# Side-chain swaps in a nanobody against a bacterial mRNA interferase

The target was a bacterial mRNA interferase.

Target sequence: MSIDPKRGEIWRIDLEPARGAEMKKTRPAVVISRDSIRHLPLRLVVPLTEMQPHFTAQSWKVLITPDANNGLTKLSAADASQVRGVDLSRFTSRIGKLPPATLDDIAAAIALIVDYKPNSILPSAQAR

Starting nanobody (VHH): EVQLVESGGGLVQAGGSLRLSCVASGITIKNDIMAWYRQPPGNERDWVATIYGDKASYADSVKGRFTVSRDNAKNTLYLQMNSLEPEDTATYYCWDYTRKIWGQGTLVTVSS

Here is the predicted structure of the unmutated complex.
Amino acid sequence: MSIDPKRGEIWRIDLEPARGAEMKKTRPAVVISRDSIRHLPLRLVVPLTEMQPHFTAQSWKVLITPDANNGLTKLSAADASQVRGVDLSRFTSRIGKLPPATLDDIAAAIALIVDYKPNSILPSAQAR
Amino acid sequence: EVQLVESGGGLVQAGGSLRLSCVASGITIKNDIMAWYRQPPGNERDWVATIYGDKASYADSVKGRFTVSRDNAKNTLYLQMNSLEPEDTATYYCWDYTRKIWGQGTLVTVSS
Repeated sequence: MSIDPKRGEIWRIDLEPARGAEMKKTRPAVVISRDSIRHLPLRLVVPLTEMQPHFTAQSWKVLITPDANNGLTKLSAADASQVRGVDLSRFTSRIGKLPPATLDDIAAAIALIVDYKPNSILPSAQAR
Repeated sequence: EVQLVESGGGLVQAGGSLRLSCVASGITIKNDIMAWYRQPPGNERDWVATIYGDKASYADSVKGRFTVSRDNAKNTLYLQMNSLEPEDTATYYCWDYTRKIWGQGTLVTVSS
């Protein structure tokens, strides 16, 4: 059966081989890439890790509370600093799905870590 | 209406102690991840401590001196601050990390 992961789904992803501070092992990850790129054998994913209290100091970590829809068993954090492109061959099993509001939080965390600045200077209103 | 209201701030001499309180209304905090932050004058807001269930974590600068705790019956978060230093002078904020709600802050001034 062909695998077709969609935005918002949580899958177990084999992250090996990995180096240094890269997240390792097979673990849950959230597909964050737009569904319009599904013709590629590639997805952007954000890996999950078990929530720890000090993560609250890290604005690039997003809380995910277990529920019946997402299939998680532990309080988890999506680590936007670990966002990566992965081939479909790394996907092993579907666990569940996140609601749009949580996906928005994860997308905002990615925008933060990549220093996205949407409030750029307005060219027509300003003398420089 | 949902509010977090901090109290217990004030002026204290170096080496002294204070206990801050954060009373929640309109929500029940017992299952939430709760945190304390502080903003020194002219600086950004810094993380101080977080409590989740029976687990806590602390910034290195306050570890061993500050203790975060919660009284679920009073729906209240606490920060016990011991061995205070002038560098601890800041406005202290309660933060409900789970719900993304800030308190109004309480000022702590530590004189030498």

Nothing was measured in a lab, so every structure and every effect described here is a computed prediction.

## Step 1: K55I

Swapping the nanobody's CDR2 Lys55 (numbered sequentially along each chain) for isoleucine was predicted to be damaging. A flexible, positively charged side chain became a branched hydrophobic one. Neither version could be placed reliably on the target, so there were no contacts to explain the loss. The starting design remained the running best.

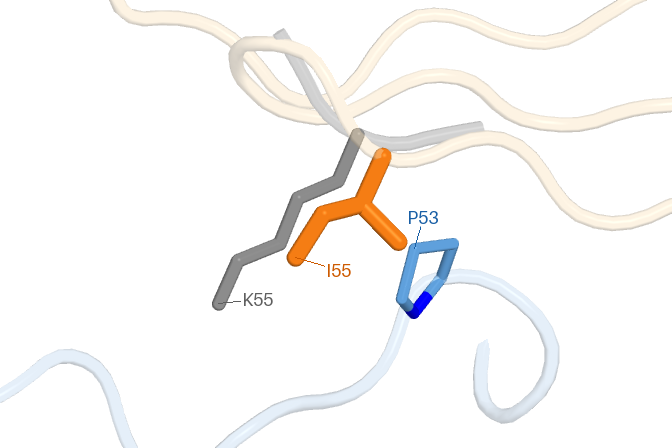
The K55I swap, with the old side chain in gray, the new one in orange and target Pro53 in blue. These views use one predicted model apiece and draw its polar contacts as dashes; a bond that most other predictions lack is treated as absent in the text.

## Step 2: I33A

I33A, in CDR1, was predicted to be damaging relative to the start. Alanine cut the side chain back to a methyl group. The lost hydrophobic surface may have mattered, but with no dependable pose before or after, that was only a guess.

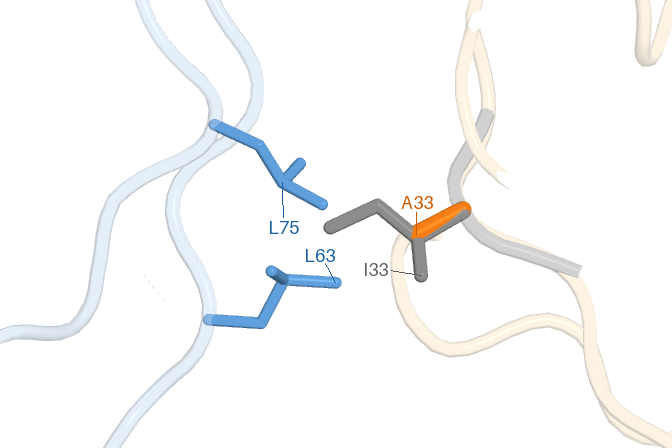
I33A with target Leu63 and Leu75, the old binder superimposed on the new pose.

## Step 3: I33T

Threonine at binder position 33 came out as damaging in the prediction. It kept isoleucine's beta branch but was shorter and carried a hydroxyl, which suggested that branching alone was not enough. The placement on the target stayed uncertain.

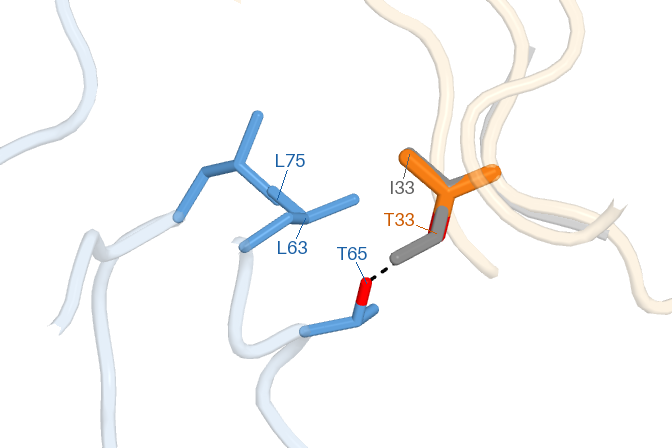
I33T with target Leu63, Thr65 and Leu75, the old binder overlaid on the new pose.

## Step 4: I33P

The prediction for proline in place of binder Ile33 was a damaging one. Proline removes a backbone NH and restricts the chain, so it could have altered CDR1's shape, though no trustworthy complex was available to check this against. Ile33 stayed.

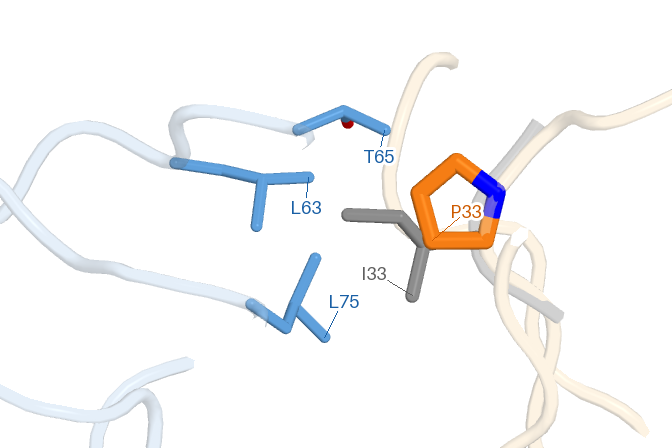
I33P beside target Leu63, Thr65 and Leu75, with the old binder fitted onto the new pose.

## Step 5: K55H

Replacing binder Lys55 with histidine was predicted to be damaging. Like isoleucine, the mostly neutral ring gave up lysine's reach and full positive charge. With both poses unresolved, the result could not be tied to any target residue, and the start was still the running best.

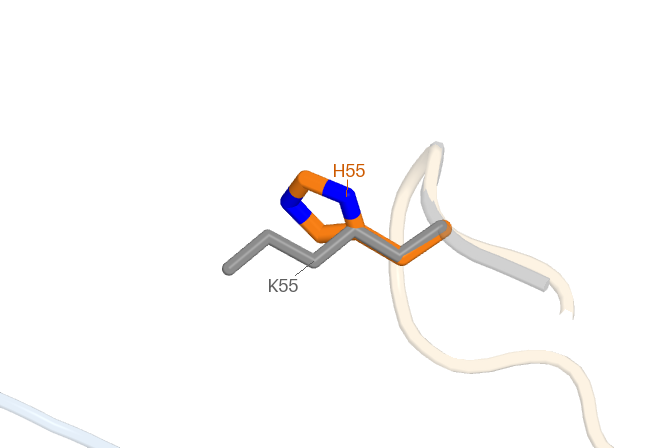
K55H with the old binder laid onto the new pose and no target residue near enough to draw.

## Step 6: A56T

A56T, in CDR2, was predicted to be advantageous and became the running best. Where the alanine version had no settled placement, this one had a pose in which binder Thr56 just grazed target Pro53.

So slight a contact hardly explained the gain. The beta-branched threonine may have steadied the local backbone and helped neighbouring residues meet the target.

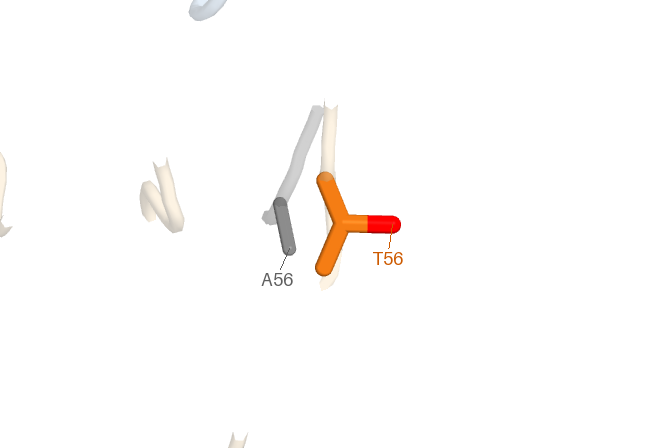
The A56T swap, with no target residue close enough to be shown.

## Step 7: Y97A

On the A56T background, swapping CDR3 Tyr97 for alanine was predicted to be severely damaging. The tyrosine had rested against target Met51, Thr56 and Leu63, bringing a loop, a helix and a strand within reach of one side chain. With alanine there was no longer a reliable pose, probably because a methyl group could not cover that largely nonpolar patch.

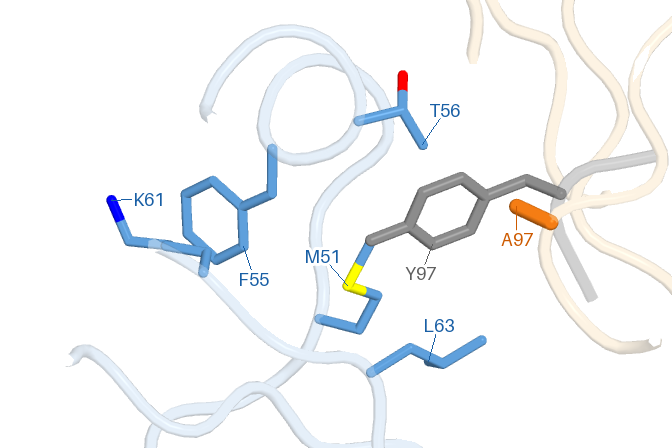
Y97A among target Met51, Phe55, Thr56, Lys61 and Leu63.

## Step 8: I33Y

A strongly damaging effect was predicted for I33Y. In the running best, binder Ile33 nestled against target Met51, Leu63 and Leu75, all hydrophobic partners suited to an aliphatic side chain. The tyrosine variant could not be positioned with confidence. Its long, rigid ring and polar tip may have fitted poorly where the compact isoleucine had sat.

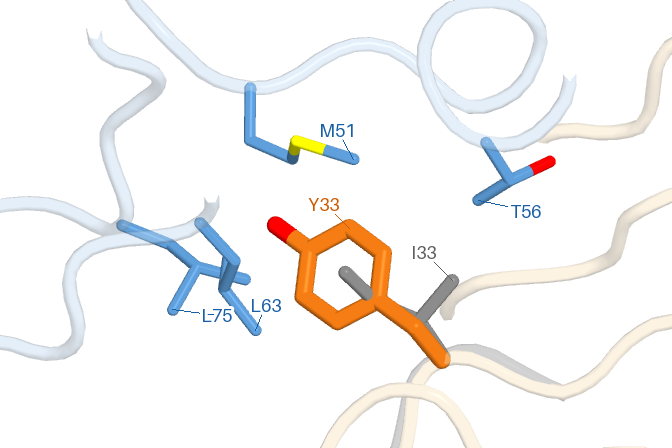
I33Y with target Met51, Thr56, Leu63 and Leu75, the variant superimposed on the earlier design's pose.

## Step 9: Y97I

Isoleucine in place of binder Tyr97 was predicted to be highly damaging. The ring's packing against target Met51, Thr56 and Leu63 gave way to an uncertain placement of the whole nanobody. Since isoleucine is amply hydrophobic, the position seemed to need something more specific, perhaps a flat face.

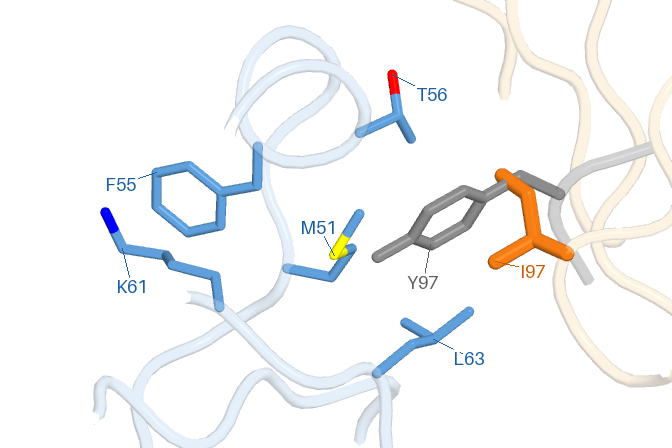
Y97I shown with target Met51, Phe55, Thr56, Lys61 and Leu63.

## Step 10: Y97V

Y97V was predicted to be damaging, though less so than alanine or isoleucine. Once more, removing the ring that lay against target Met51, Thr56 and Leu63 left no dependable pose. The contacts did not explain why valine, intermediate in size, lost less than the other two. The running best still carried A56T alone.

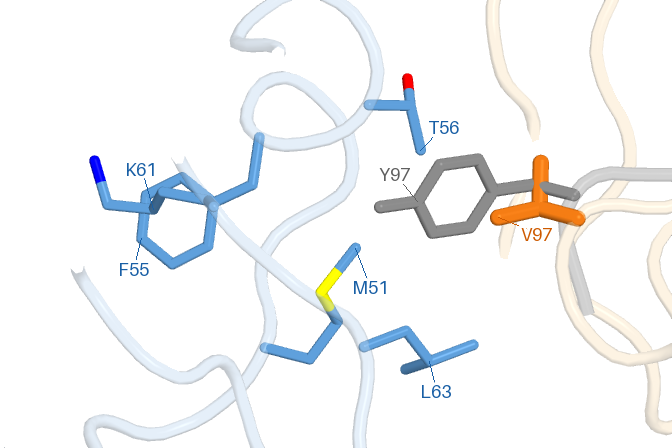
Y97V and the surrounding target residues Met51, Phe55, Thr56, Lys61 and Leu63.

## Step 11: I33S

Serine at binder position 33 was predicted to be very damaging. Isoleucine's contacts with target Met51, Leu63 and Leu75 were replaced by a complex too uncertain to read. A small polar residue offers such a patch little surface, and burying its hydroxyl without a partner is costly, so both size and polarity may have counted against it.

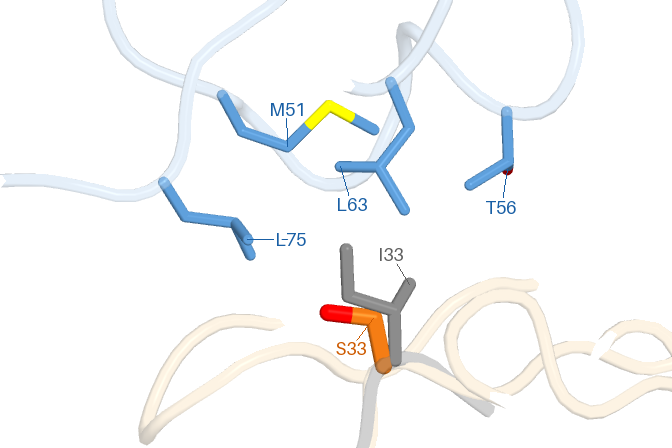
I33S near target Met51, Thr56, Leu63 and Leu75, with the variant laid onto the earlier design's pose.

## Step 12: Y97H

Histidine at binder position 97 was predicted to be advantageous, and Y97H joined A56T in the running best. His97 kept tyrosine's packing against target Thr56 and Leu63 but no longer touched Met51.

Set beside alanine, isoleucine and valine, this suggested that a flat aromatic ring was the useful feature, and that reaching target Met51 from here was optional. The smaller ring may have fitted more comfortably, although no new contact accounted for the gain.

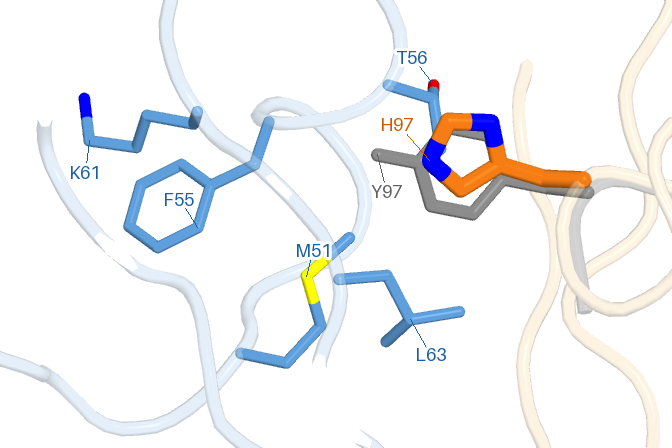
Y97H alongside target Met51, Phe55, Thr56, Lys61 and Leu63.

## Step 13: I33T

Tried again, now with A56T and Y97H present, I33T was predicted to be severely damaging. This time the comparison began from a defined interface, with binder Ile33 against target Met51, Leu63 and Leu75, and threonine left the pose in doubt. Smaller, larger, polar and cyclic replacements had all lost ground, pointing to a need for both isoleucine's shape and its hydrophobicity.

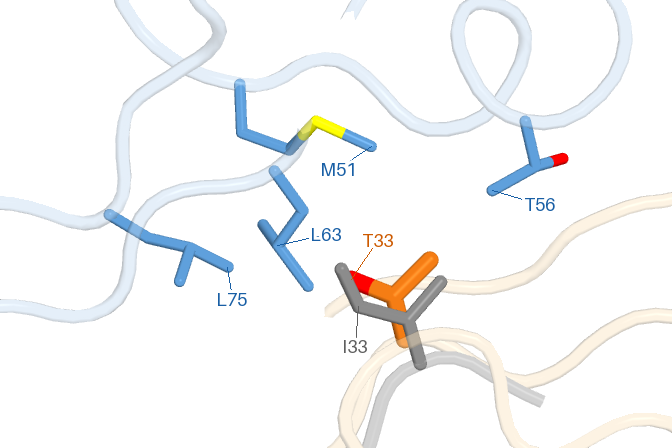
I33T next to target Met51, Thr56, Leu63 and Leu75.

## Step 14: T50N

For T50N, in CDR2, the predicted effect was strongly damaging. Binder Thr50 had hydrogen bonded to the backbone of target Pro53 and to target Thr56, while also packing against both of these helical residues. The asparagine variant had no reliable placement.

Asparagine can also form hydrogen bonds, but its polar atoms sit farther from the backbone and it lacks threonine's methyl group. It probably could not reproduce that close combination of bonding and packing.

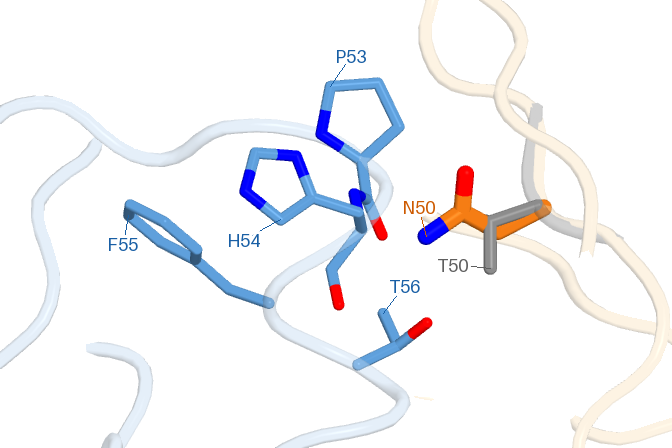
T50N with target Pro53, His54, Phe55 and Thr56, the variant overlaid on the earlier design's pose.

## Step 15: S57T

Changing CDR2 Ser57 to threonine was predicted to be highly damaging. The serine had sat against target Pro53 and His54, and after the swap the nanobody's position became uncertain. Threonine keeps the hydroxyl and adds only a methyl group, so a likely reading was that there was little spare room beside the target helix, or that the branch disturbed the binder's backbone. Ser57 was retained.

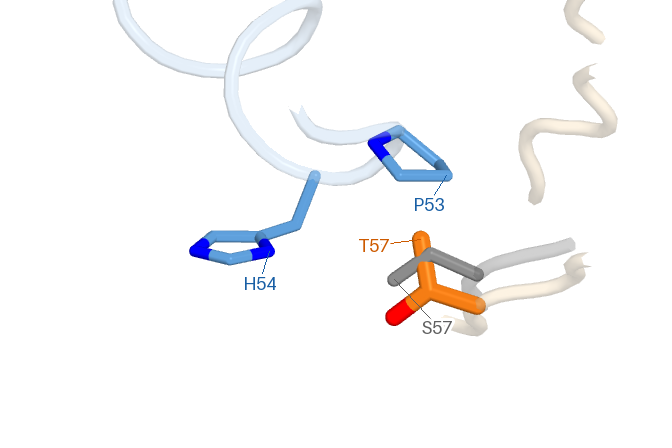
S57T beside target Pro53 and His54.

## Step 16: Y52M

Y52M, in CDR2, was predicted to be strongly advantageous and was carried forward with A56T and Y97H. Binder Tyr52 had leaned on target Leu75, whereas Met52 lay along target Met51, Gln52 and Pro53, where a loop runs into the helix. Binder Ile33 also lost its contact with target Leu75.

A flexible, unbranched methionine could plausibly follow that stretch more closely than a rigid ring. The gain came despite the loss of packing on target Leu75, which suggested that this residue was a dispensable partner.

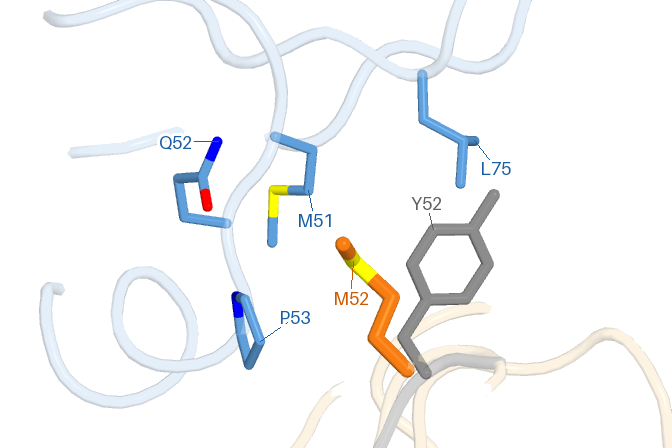
Y52M with target Met51, Gln52, Pro53 and Leu75.

## Step 17: K55Y

Against the new running best, K55Y was predicted to be damaging and was dropped. Binder Lys55 had packed against target Pro53, which the tyrosine only brushed. Aromatic rings often stack well on proline, but that requires the right geometry. Lysine's long, flexible chain may have reached it more easily, an idea consistent with the earlier isoleucine and histidine results.

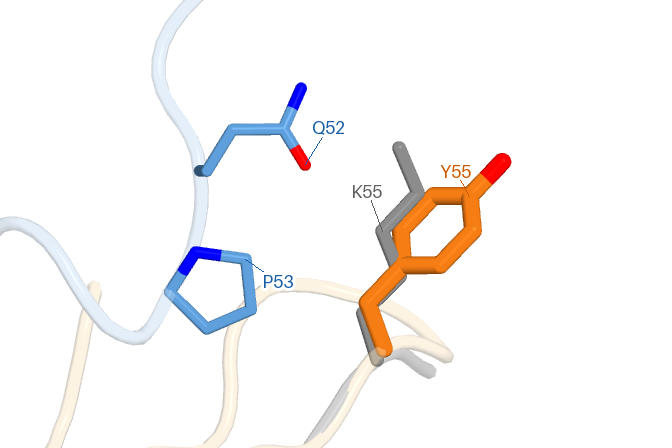
K55Y near target Gln52 and Pro53.

## Step 18: H97Y

Putting tyrosine back at binder position 97 was predicted to be damaging. It regained the contact with target Met51 and kept those with target Thr56 and Leu63, but the salt bridge between binder Lys100 and target Asp105 disappeared.

The larger ring may have shifted CDR3 enough to separate that charge pair. Histidine had now been preferred both with and without Y52M, and it stayed.

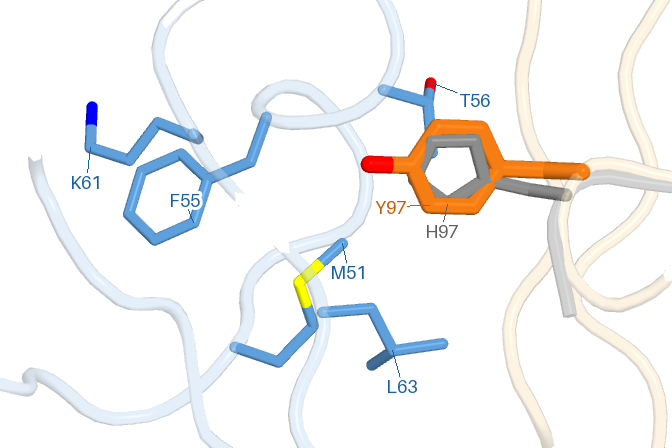
H97Y amid target Met51, Phe55, Thr56, Lys61 and Leu63.

## Step 19: T28N

T28N, in CDR1, was predicted to be tolerated, leaving the design essentially unchanged. Neither threonine nor asparagine made a consistent contact with the target, so trading one small polar residue for another presumably had little to disturb. The swap was not carried forward.

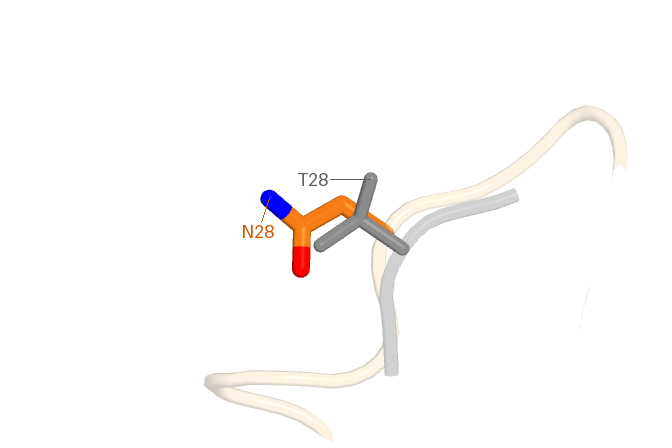
The T28N swap, with no target residue within drawing distance.

## The resulting design

The overall best was the design from step 16, carrying Y52M, A56T and Y97H. Together these swaps were predicted to be strongly advantageous over the start, and the interface was modelled with confidence.

Final sequence: EVQLVESGGGLVQAGGSLRLSCVASGITIKNDIMAWYRQPPGNERDWVATIMGDKTSYADSVKGRFTVSRDNAKNTLYLQMNSLEPEDTATYYCWDHTRKIWGQGTLVTVSS

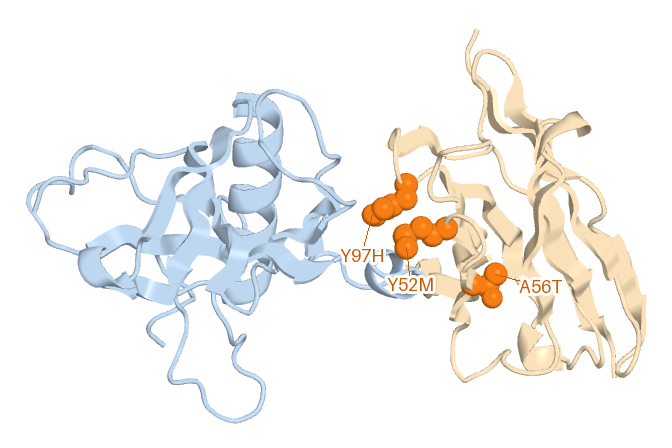
The whole final complex, with the target in pale blue, the binder in pale orange and the side chains changed by Y52M, A56T and Y97H as orange spheres.

## What this target wants from a binder

The predictions favored a binder that fitted closely around target Met51 to Ala57 and reached across to Leu63. On the hydrophobic side, that meant isoleucine at binder position 33 against target Met51 and Leu63, and a flexible methionine at 52 along target Met51, Gln52 and Pro53. In CDR3, they favored a ring at 97 against target Thr56 and Leu63, with histidine ahead of tyrosine, while binder Lys100 paired with target Asp105.

Along the helix, the preferred binder residues were Thr50 for short hydrogen bonds and packing, a small Ser57 beside target Pro53 and His54, and a long Lys55 on target Pro53. Threonine was favored over alanine at binder position 56, perhaps indirectly. The framework also took part: binder Tyr37 hydrogen bonded to the backbone of target Thr56, and binder Trp47 packed against target His54 and Ala57 while hydrogen bonding to target Thr56. Neither these framework residues nor Lys100 were swapped, so their importance rested on modelled contacts alone.

The predictions argued against shrinking, enlarging or adding polarity to binder Ile33, removing the ring at 97, or trading Lys55 for a branched or ring-bearing residue. Next to the target helix, even the conservative-looking swaps T50N and S57T were strongly disfavored.